# A helical minibinder on the surface of a DUF1990 protein

The surface that the binder covered was largely a stretch of oily helical side chains, bordered by arginines. It belonged to our target, a bacterial DUF1990 family protein, and the binder was a three-helix miniprotein of 79 residues.

The target sequence: MLIDQVLPRYDEREYHQIELRGKPTQVYESVRALDFSDSFLIRILFRLRGLPATLKSVDDLLEAGFVLVDELPGQEFVLGLIGKFWAPTAKLEKVNALRYREFNHKGYAKVAWNFAVNKTSHGLVKVSTETRIMCMDDRSRKRFRLYWRLVGFFSGLIRREMLRCLKESTKLREG

The starting binder: DDDDVYLRRDRIVKADLEAKLYDGFRAPDGDDGRRRRERFAERLERAFEEALAILEDYKESGGDPEDAFDEIRALLARL

Co-folded model of the target and the binder:
Amino acid sequence: MLIDQVLPRYDEREYHQIELRGKPTQVYESVRALDFSDSFLIRILFRLRGLPATLKSVDDLLEAGFVLVDELPGQEFVLGLIGKFWAPTAKLEKVNALRYREFNHKGYAKVAWNFAVNKTSHGLVKVSTETRIMCMDDRSRKRFRLYWRLVGFFSGLIRREMLRCLKESTKLREG
Amino acid sequence: DDDDVYLRRDRIVKADLEAKLYDGFRAPDGDDGRRRRERFAERLERAFEEALAILEDYKESGGDPEDAFDEIRALLARL
């Protein structure tokens, strides 16, 4: 998986999956074009994370500070984010893909967040999303673990809600 | 039993909060449903900001993180 190449080591990990009907390439395009604007839950959860409540799509996440680190069209894309998430004003570092990969400054954490599409059985497609967090030094790691004990619960809710939105959107296309 | 008491307390509060979130945010559409969701969202935002402040105070004071999470659990349970 691309995420194994982008961020092979991590201090924290979360994983979510769903199974859908359809062709892998069509499902991937639905993930890449995912629209979560109708989810009031996602809007509120983004505000808790200090993100604009107007984020509606993956492209909006890229404009909000995420970077597209790598992509295998039809299979997987990996978003990156760098910051001091535990700080009162969670400062994000705006980076390009190369800078994200090379980033190793103490006092920060790196996030890698993917969506991947795999065929699992005849007529079913698995869509998975994984988030990995790597803290760049021991002090940041201790601070992040307390932060994540609170925040990680909400992060999981966001991911599960995104997959639910995806499943509903693919039902509408089965017409 | 042999589970960490603190991890079990976390799980109980999280399960209760998740139930409240889905009940509140999946309520029927309409002006009344929208107002209920907005009021709960405001309470949740205030509680979350307070929880982050509790963690910041712990970091500055060097206190016991379990005392911070006792406060955070109580805060979230009142939602």
């Amino acid at each position: 998986m691309l995420i194994d190449q982008v961020l092979p080591r991590y201090d924290e990990r979360e994983y979510h999956q769903i199974e859908l009907r359809g062709k892998p390439t069509q499902v991937y395009e639905s993930v890449r074009a995912l629209d979560f604007s109708d989810s009031f839950l996602i809007r509120i959860l983004f505000r808790l994370r200090g993100l604009p409540a107007t984020l509606k799509s993956v492209d909006d996440l890229l404009e909000a500070g995420f970077v597209l680190v790598d992509e295998l069209p039809g299979q997987e894309f990996v978003l990156g984010l760098i910051g001091k998430f535990w700080a009162p004003t969670a400062k994000l570092e705006k980076v390009n893909a190369l800078r994200y990969r090379e980033f190793n400054h103490k006092g920060y954490a790196k996030v890698a967040w993917n969506f991947a599409v795999n065929k699992t059985s005849h007529g079913l497609v698995k869509v998975s999303t994984e988030t990995r967090i790597m803290c760049m030094d021991d002090r940041s790691r201790k601070r992040f673990r307390l932060y994540w004990r609170l925040v990680g619960f909400f992060s999981g809710l966001i991911r599960r809600e995104m997959l639910r939105c995806l499943k509903e959107s693919t039902k509408l296309r089965e017409g | 039993d042999d589970d960490d008491v603190y991890l079990r307390r976390d799980r109980i509060v999280k399960a209760d909060l998740e139930a409240k979130l889905y009940d509140g945010f999946r309520a029927p559409d309409g002006d009344d449903g929208r107002r209920r969701r907005e009021r709960f969202a405001e309470r949740l935002e205030r509680a979350f900001e307070e929880a982050l402040a509790i963690l910041e105070d712990y970091k500055e004071s060097g206190g016991d993180p379990e005392d911070a999470f006792d406060e955070i659990r109580a805060l979230l349970a009142r939602l």

Every structure and binding effect described here is a computed prediction, and none was measured. Each variant was built on the working design, the best one so far, and compared with it.

## 1. Positions 69 and 76

We began in the binder's third helix, with leucine in place of Phe69 and methionine in place of Leu76. Phe69 had rested against the target's Arg149 and Leu150, while Leu76 only grazed Leu150.

Grafting these swaps onto the starting design greatly loosened its predicted grip, so it remained the working design. Leu69 met the target's Leu146 and Arg149 but missed Leu150, and Met76 stayed peripheral. Losing the ring may have mattered, though the swaps were not separated.

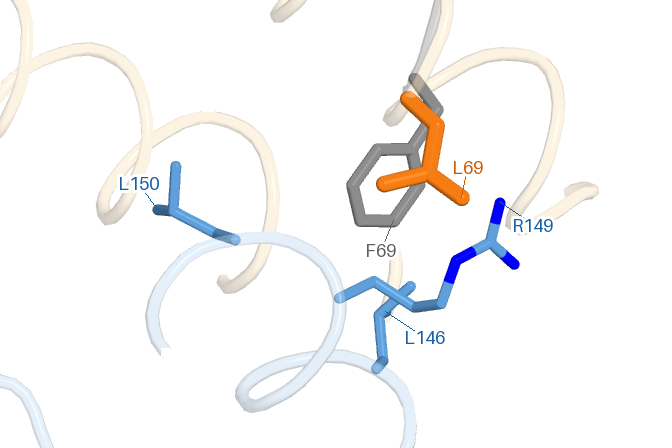
Leucine (orange) in place of binder Phe69 (gray), with target Leu146, Arg149 and Leu150 (blue). The close-ups each come from a single predicted structure, whose polar contacts are dashed; the text counts only contacts that most of the models share.

## 2. Position 59

Next came phenylalanine in place of Lys59, in the binder's second helix. The lysine had held its positive charge near the target's Arg143.

Binding was evaluated, and the swap was predicted to help, so it entered the working design. Phe59 lay against the target's Arg143 and Leu146. It probably both relieved a repulsion and covered nonpolar surface, since an arginine's stem can support a ring.

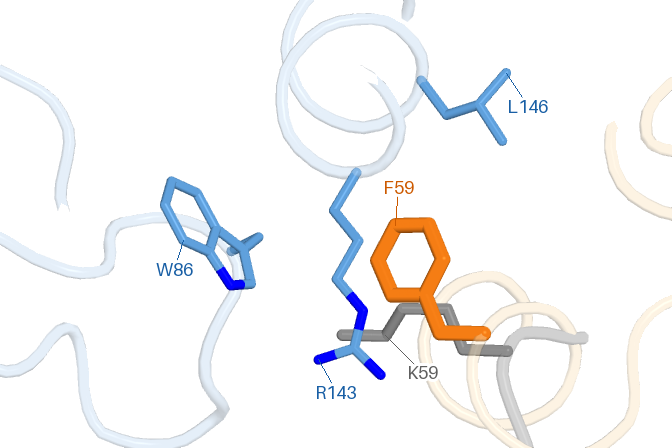
Phenylalanine in place of binder Lys59, with target Trp86, Arg143 and Leu146.

## 3. Positions 17 and 69

This variant put phenylalanine in place of Leu17 and tyrosine in place of Phe69. In the binder's first helix, Leu17 had touched the target's Phe153 and Phe154; Phe69 now spanned Leu146, Arg149 and Leu150.

Predicted binding went down sharply, and neither swap was kept. Phe17 retained the same partners. Tyr69 hydrogen-bonded to the backbone of the target's Leu146 but left Leu150, so the new bond may have been poor compensation for lost nonpolar contact.

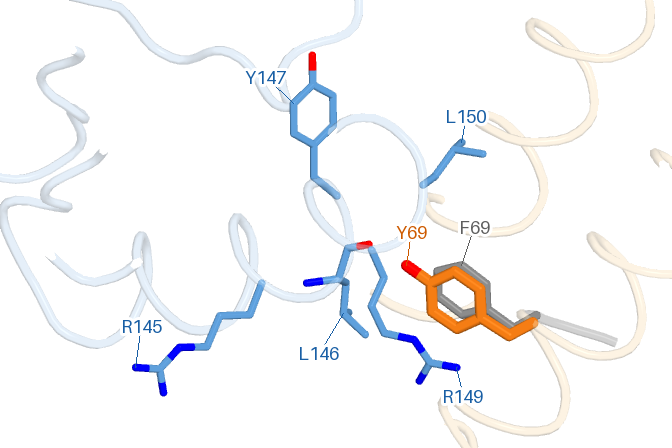
Tyrosine in place of binder Phe69, with target Arg145, Leu146, Tyr147, Arg149 and Leu150.

## 4. Position 37

Here the binder had lysine in place of Arg37, a second-helix residue that leaned on the target's Phe40.

In the modelled complex, the swap was about neutral for affinity and was left out. Lysine reached Phe40 too, suggesting that either long, positive side chain could serve.

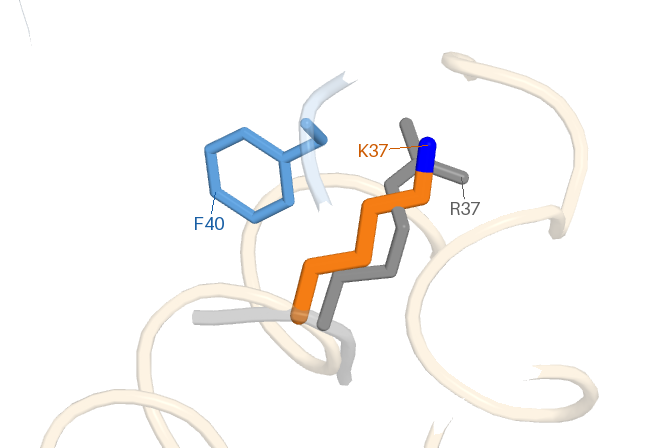
Lysine in place of binder Arg37, with target Phe40.

## 5. Positions 17 and 25

The binder's first helix received valine in place of Leu17 and leucine in place of Phe25. Leu17 had met the target's Phe153 and Phe154, and Phe25 its Phe40 and Leu41.

Together they greatly weakened the predicted hold and were discarded. The binder shifted, with Val17 keeping only the target's Phe154 and Leu25 only Phe40, while binder Glu18 lost its salt bridge to target Arg160. The smaller side chains perhaps left this helix poorly seated.

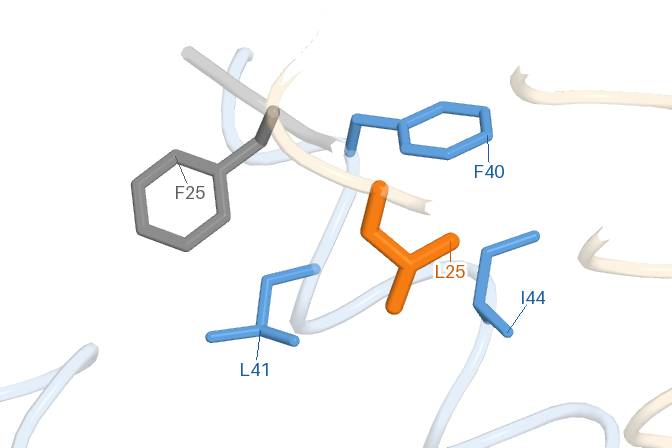
Leucine in place of binder Phe25, with the old binder overlaid on the new pose and target Phe40, Leu41 and Ile44.

## 6. Position 69

Now we had asparagine in place of the binder's Phe69, whose ring covered the target's Leu146, Arg149 and Leu150.

The computation found that this hurt binding, and Phe69 stayed. Asn69 touched only the target's Arg149. A short polar group seemed unable to cover the leucines, and notice that leucine and tyrosine here had also lost Leu150.

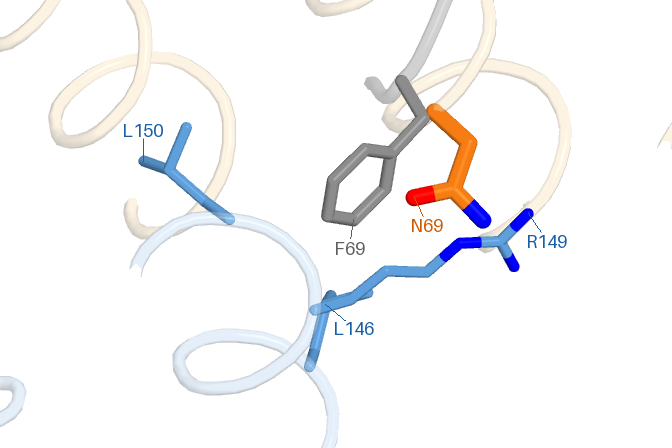
Asparagine in place of binder Phe69, with target Leu146, Arg149 and Leu150.

## 7. Position 6

Near the binder's beginning came glycine in place of Tyr6, which only brushed the target's Arg149.

Predicted binding stayed about where it was, and the working design stood. Glycine was equally marginal, while neighbouring binder Leu7 picked up contact with that arginine. The tyrosine ring apparently contributed little.

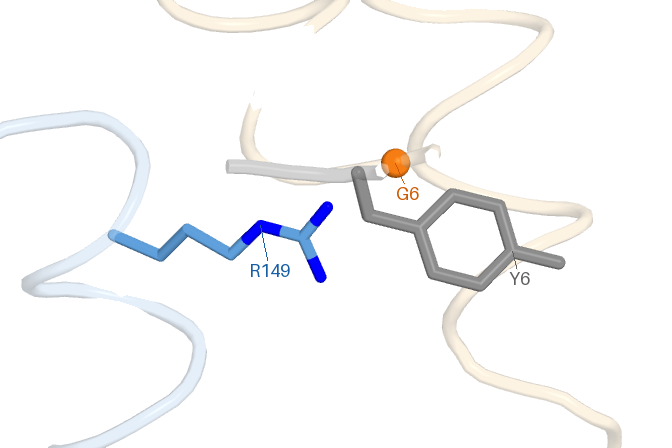
Glycine in place of binder Tyr6, with target Arg149.

## 8. Positions 45 and 76

This binder carried glutamine in place of Glu45 and glutamate in place of Leu76. Second-helix Glu45 had formed a salt bridge with the target's Arg47 and touched Leu48; Leu76 skimmed Leu150.

The pair lowered modelled affinity greatly and was dropped. Gln45 offered only a hydrogen bond to the target's Arg47, and Glu76 hardly reached the target. Either losing the charge pair or putting a charge where leucine might support the binder's fold could have been responsible.

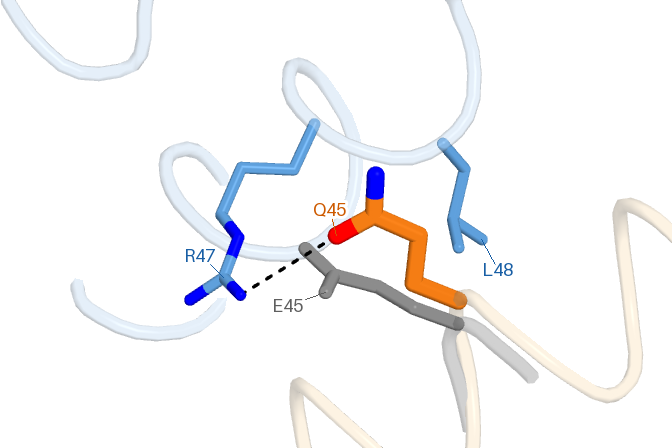
Glutamine in place of binder Glu45, with target Arg47 and Leu48.

## 9. Positions 59 and 69

Then came lysine in place of Phe59 and glutamine in place of Phe69. These binder rings shared the target's Leu146, with Phe59 also on Arg143 and Phe69 on Arg149 and Leu150.

The predicted grip became far weaker, and both rings were retained. The complex could not be modelled reliably, so there were no new contacts to interpret. The result did fit the earlier single swaps, which favored phenylalanine at both positions.

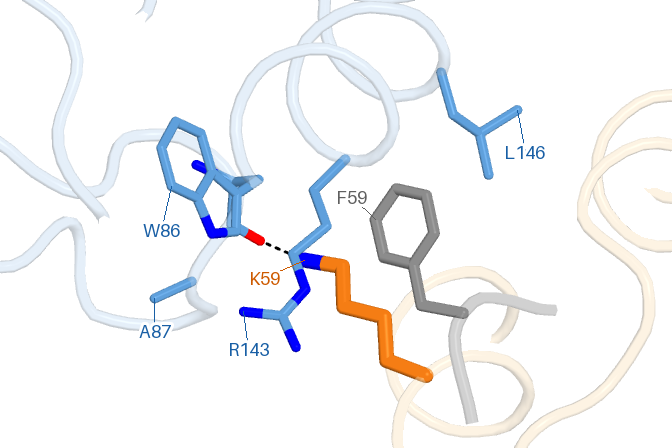
Lysine in place of binder Phe59, with target Trp86, Ala87, Arg143 and Leu146.

## 10. Positions 10 and 18

The binder's first helix took glutamine in place of Asp10 and aspartate in place of Glu18. Asp10 had paired with the target's Arg149; Glu18 had paired with Arg160 while lying across Phe153 and Leu157.

These swaps were predicted to hurt binding badly and went no further. Both salt bridges disappeared, and Asp18 kept only the target's Phe153. Glutamine lacked the charge and aspartate probably lacked the reach, though their separate costs were unknown.

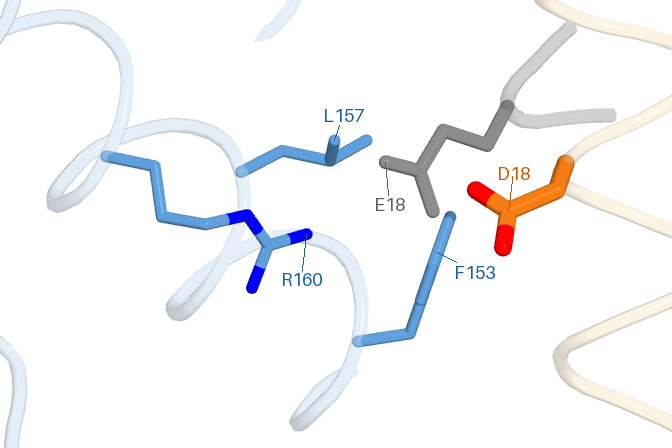
Aspartate in place of binder Glu18, with target Phe153, Leu157 and Arg160.

## 11. Positions 37 and 42

In the binder's second helix we had leucine in place of Arg37 and arginine in place of Glu42. Arg37 had touched the target's Phe40, whereas Glu42 had no lasting partner.

Computed binding fell, so the working design was unchanged. Leu37 still met the target's Phe40, and Arg42 found no regular contact. Other contacts came and went across the interface, without clearly explaining the decline.

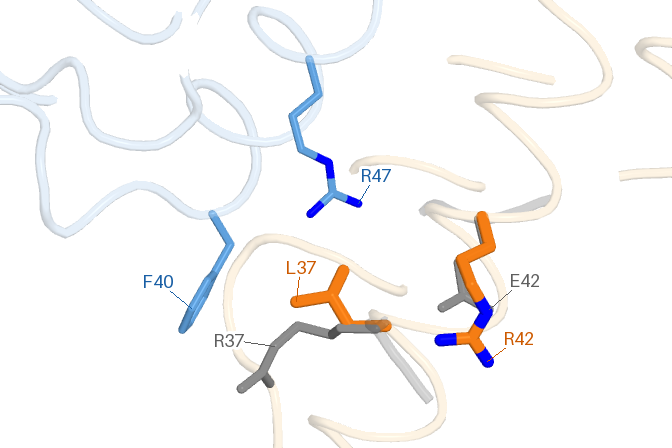
Leucine in place of binder Arg37 and arginine in place of Glu42, with target Phe40 and Arg47.

## 12. Positions 14 and 52

This variant had phenylalanine in place of Lys14 and methionine in place of Leu52. First-helix Lys14 had touched the target's Phe153 and hydrogen-bonded to the backbone of Arg149. Second-helix Leu52 had met Tyr147 and Leu150.

The combination enhanced modelled affinity, and both swaps joined the working design. Phe14 gave up the hydrogen bond but covered the target's Leu150 as well as Phe153. Met52 kept only Tyr147, and binder Phe59 gained target Trp86. Broader nonpolar coverage was a plausible reason, although this comparison could not divide the credit.

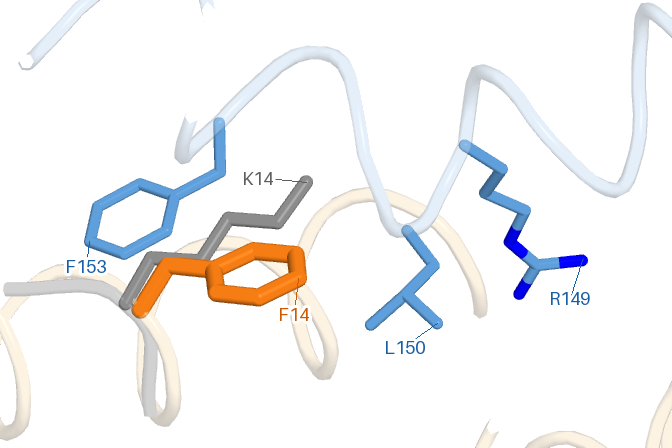
Phenylalanine in place of binder Lys14, with target Arg149, Leu150 and Phe153.

## 13. Position 14

We then had isoleucine in place of the binder's Phe14, which bridged the target's Leu150 and Phe153.

The swap loosened the predicted grip and was not adopted. Ile14 held the target's Phe153 but missed Leu150. Being hydrophobic was apparently insufficient here, and the ring's reach seemed to count.

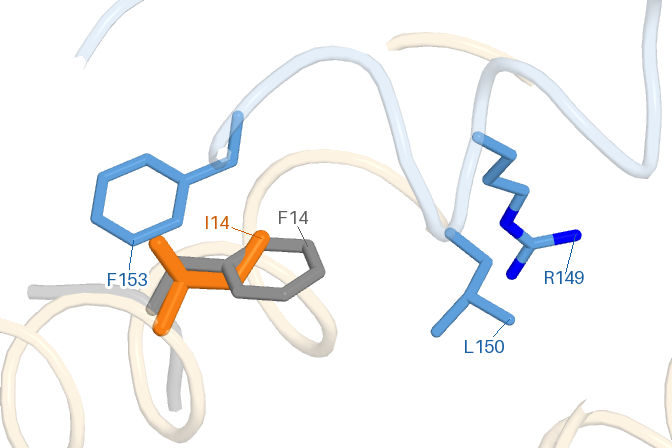
Isoleucine in place of binder Phe14, with target Arg149, Leu150 and Phe153.

## 14. Positions 14 and 66

Next the binder had aspartate in place of Phe14 and arginine in place of Glu66. Phe14 had covered the target's Leu150 and Phe153, and third-helix Glu66 had a salt bridge with Arg149.

Predicted binding suffered heavily, and the variant was set aside. Neither new residue kept a stable contact, the binder moved, and its Leu17 left the target's Phe153 and Phe154. A charge facing an oily patch and an arginine facing an arginine could each have contributed.

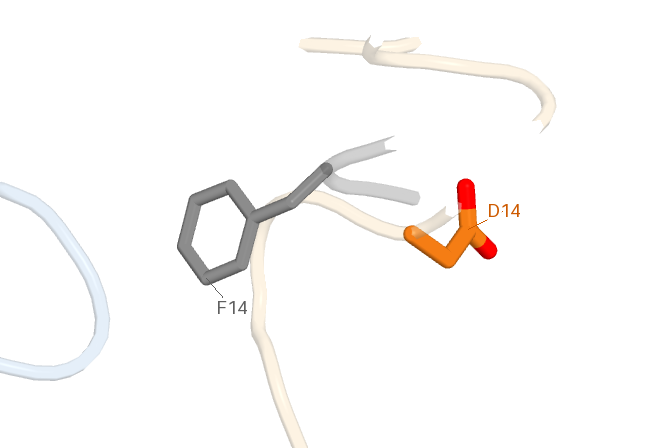
Aspartate in place of binder Phe14, with the old binder overlaid on the new pose and no target residue near enough to draw.

## 15. Positions 24 and 51

Here we had valine in place of Gly24, in the binder's first helix, and serine in place of Ala51, in its second. Gly24 had no consistent target contact, and Ala51 just grazed the target's Leu150.

Predicted binding went up, and both swaps were carried forward. Neither residue moved into the interface, but binder Arg26 gained a salt bridge with target Glu161. The effect may have been indirect; the swapped residues' own contacts did not explain it.

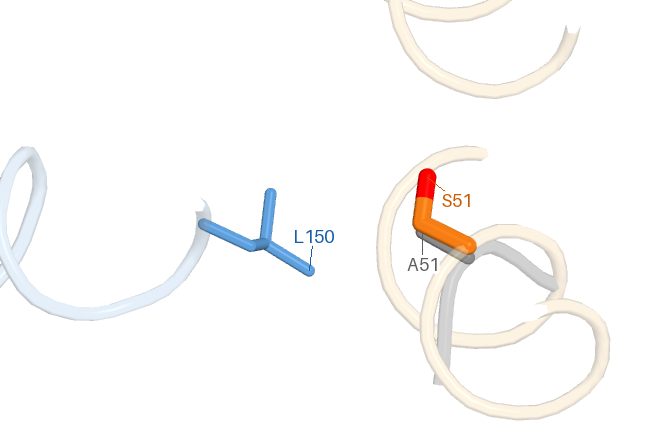
Serine in place of binder Ala51, with target Leu150.

## 16. Position 17

This time phenylalanine in place of the binder's Leu17 came alone. The leucine had sat against the target's Phe153 and Phe154.

The swap reduced computed affinity, so leucine remained. Phe17 touched the same residues, leaving the contacts uninformative. Since valine had also appeared in a poorer variant, leucine may simply have fitted the space best.

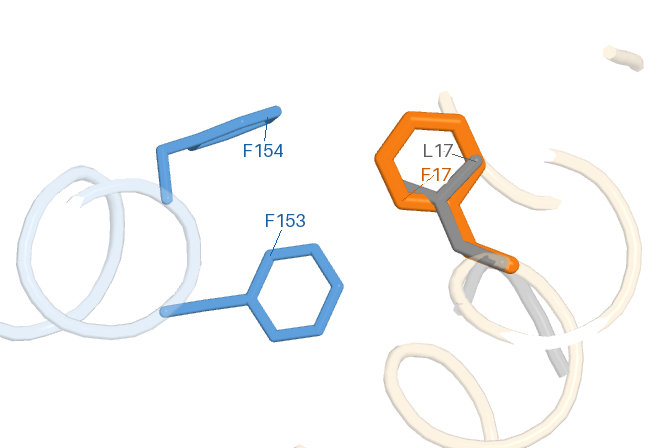
Phenylalanine in place of binder Leu17, with target Phe153 and Phe154.

## 17. Position 56

The binder's second helix took asparagine in place of Glu56, which rested on Pro88 in a target loop.

The predicted grip was essentially unchanged, and the swap was not kept. Asn56 also touched that proline, so the contact seemed to need no charge.

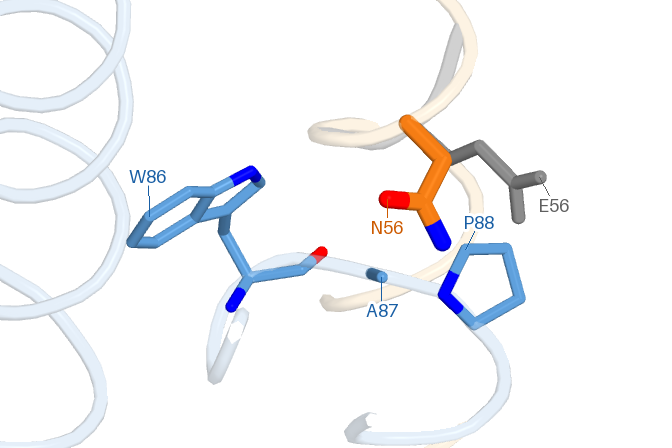
Asparagine in place of binder Glu56, with target Trp86, Ala87 and Pro88.

## 18. Position 38

In the same binder helix came glutamine in place of Glu38, which had no persistent contact with the target.

By prediction, this neither helped nor hurt appreciably, and Glu38 stayed. Glutamine likewise found no partner, which probably explained the indifference.

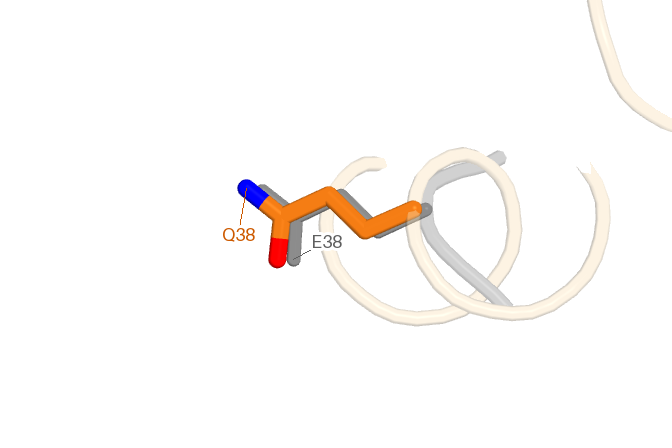
Glutamine in place of binder Glu38, with no target residue near enough to draw.

## The resulting design and the target's preferences

The best design overall was variant 15: DDDDVYLRRDRIVFADLEAKLYDVFRAPDGDDGRRRRERFAERLERAFEESMAILEDYFESGGDPEDAFDEIRALLARL

It carried Phe14, Val24, Ser51, Met52 and Phe59. It was predicted to bind far better than the start, with a confidently modelled interface.

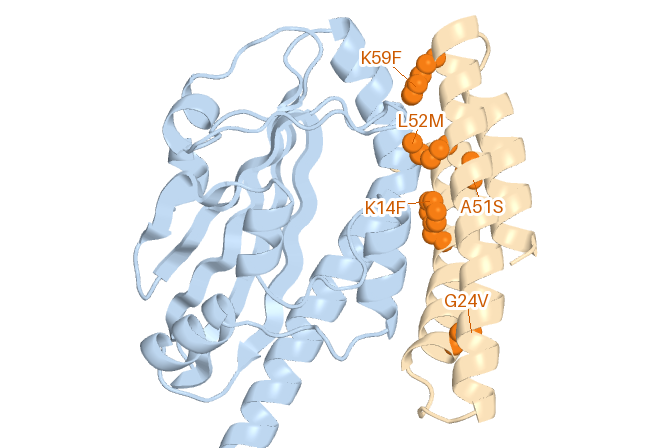
The final complex, with the target pale blue, the binder pale orange and side chains differing from the start as orange spheres.

So what did this target want? The predictions favored broad nonpolar coverage of its Leu146, Leu150, Phe153 and Phe154. Single swaps supported phenylalanine at binder positions 14, 59 and 69, and leucine at 17. Binder Phe48 also lay centrally, on the target's Leu48, Leu150, Val151 and Phe154, but was never varied. Binder Phe25 covered target Phe40, Leu41 and Ile44, and was changed only in combination.

Around that patch, the predictions favored keeping acids opposite the target's arginines: binder Asp10 and Glu66 at Arg149, Glu18 at Arg160, and Glu45 at Arg47. That evidence came entirely from paired swaps. Binder positions 6, 37, 38 and 56 each tolerated a single replacement.

The predictions argued against positive charge facing the target's arginines, short polar groups over its leucines, and shrinking the binder's key rings. They also discouraged adding bulk for its own sake, as at binder position 17, where a larger ring reached no new partner.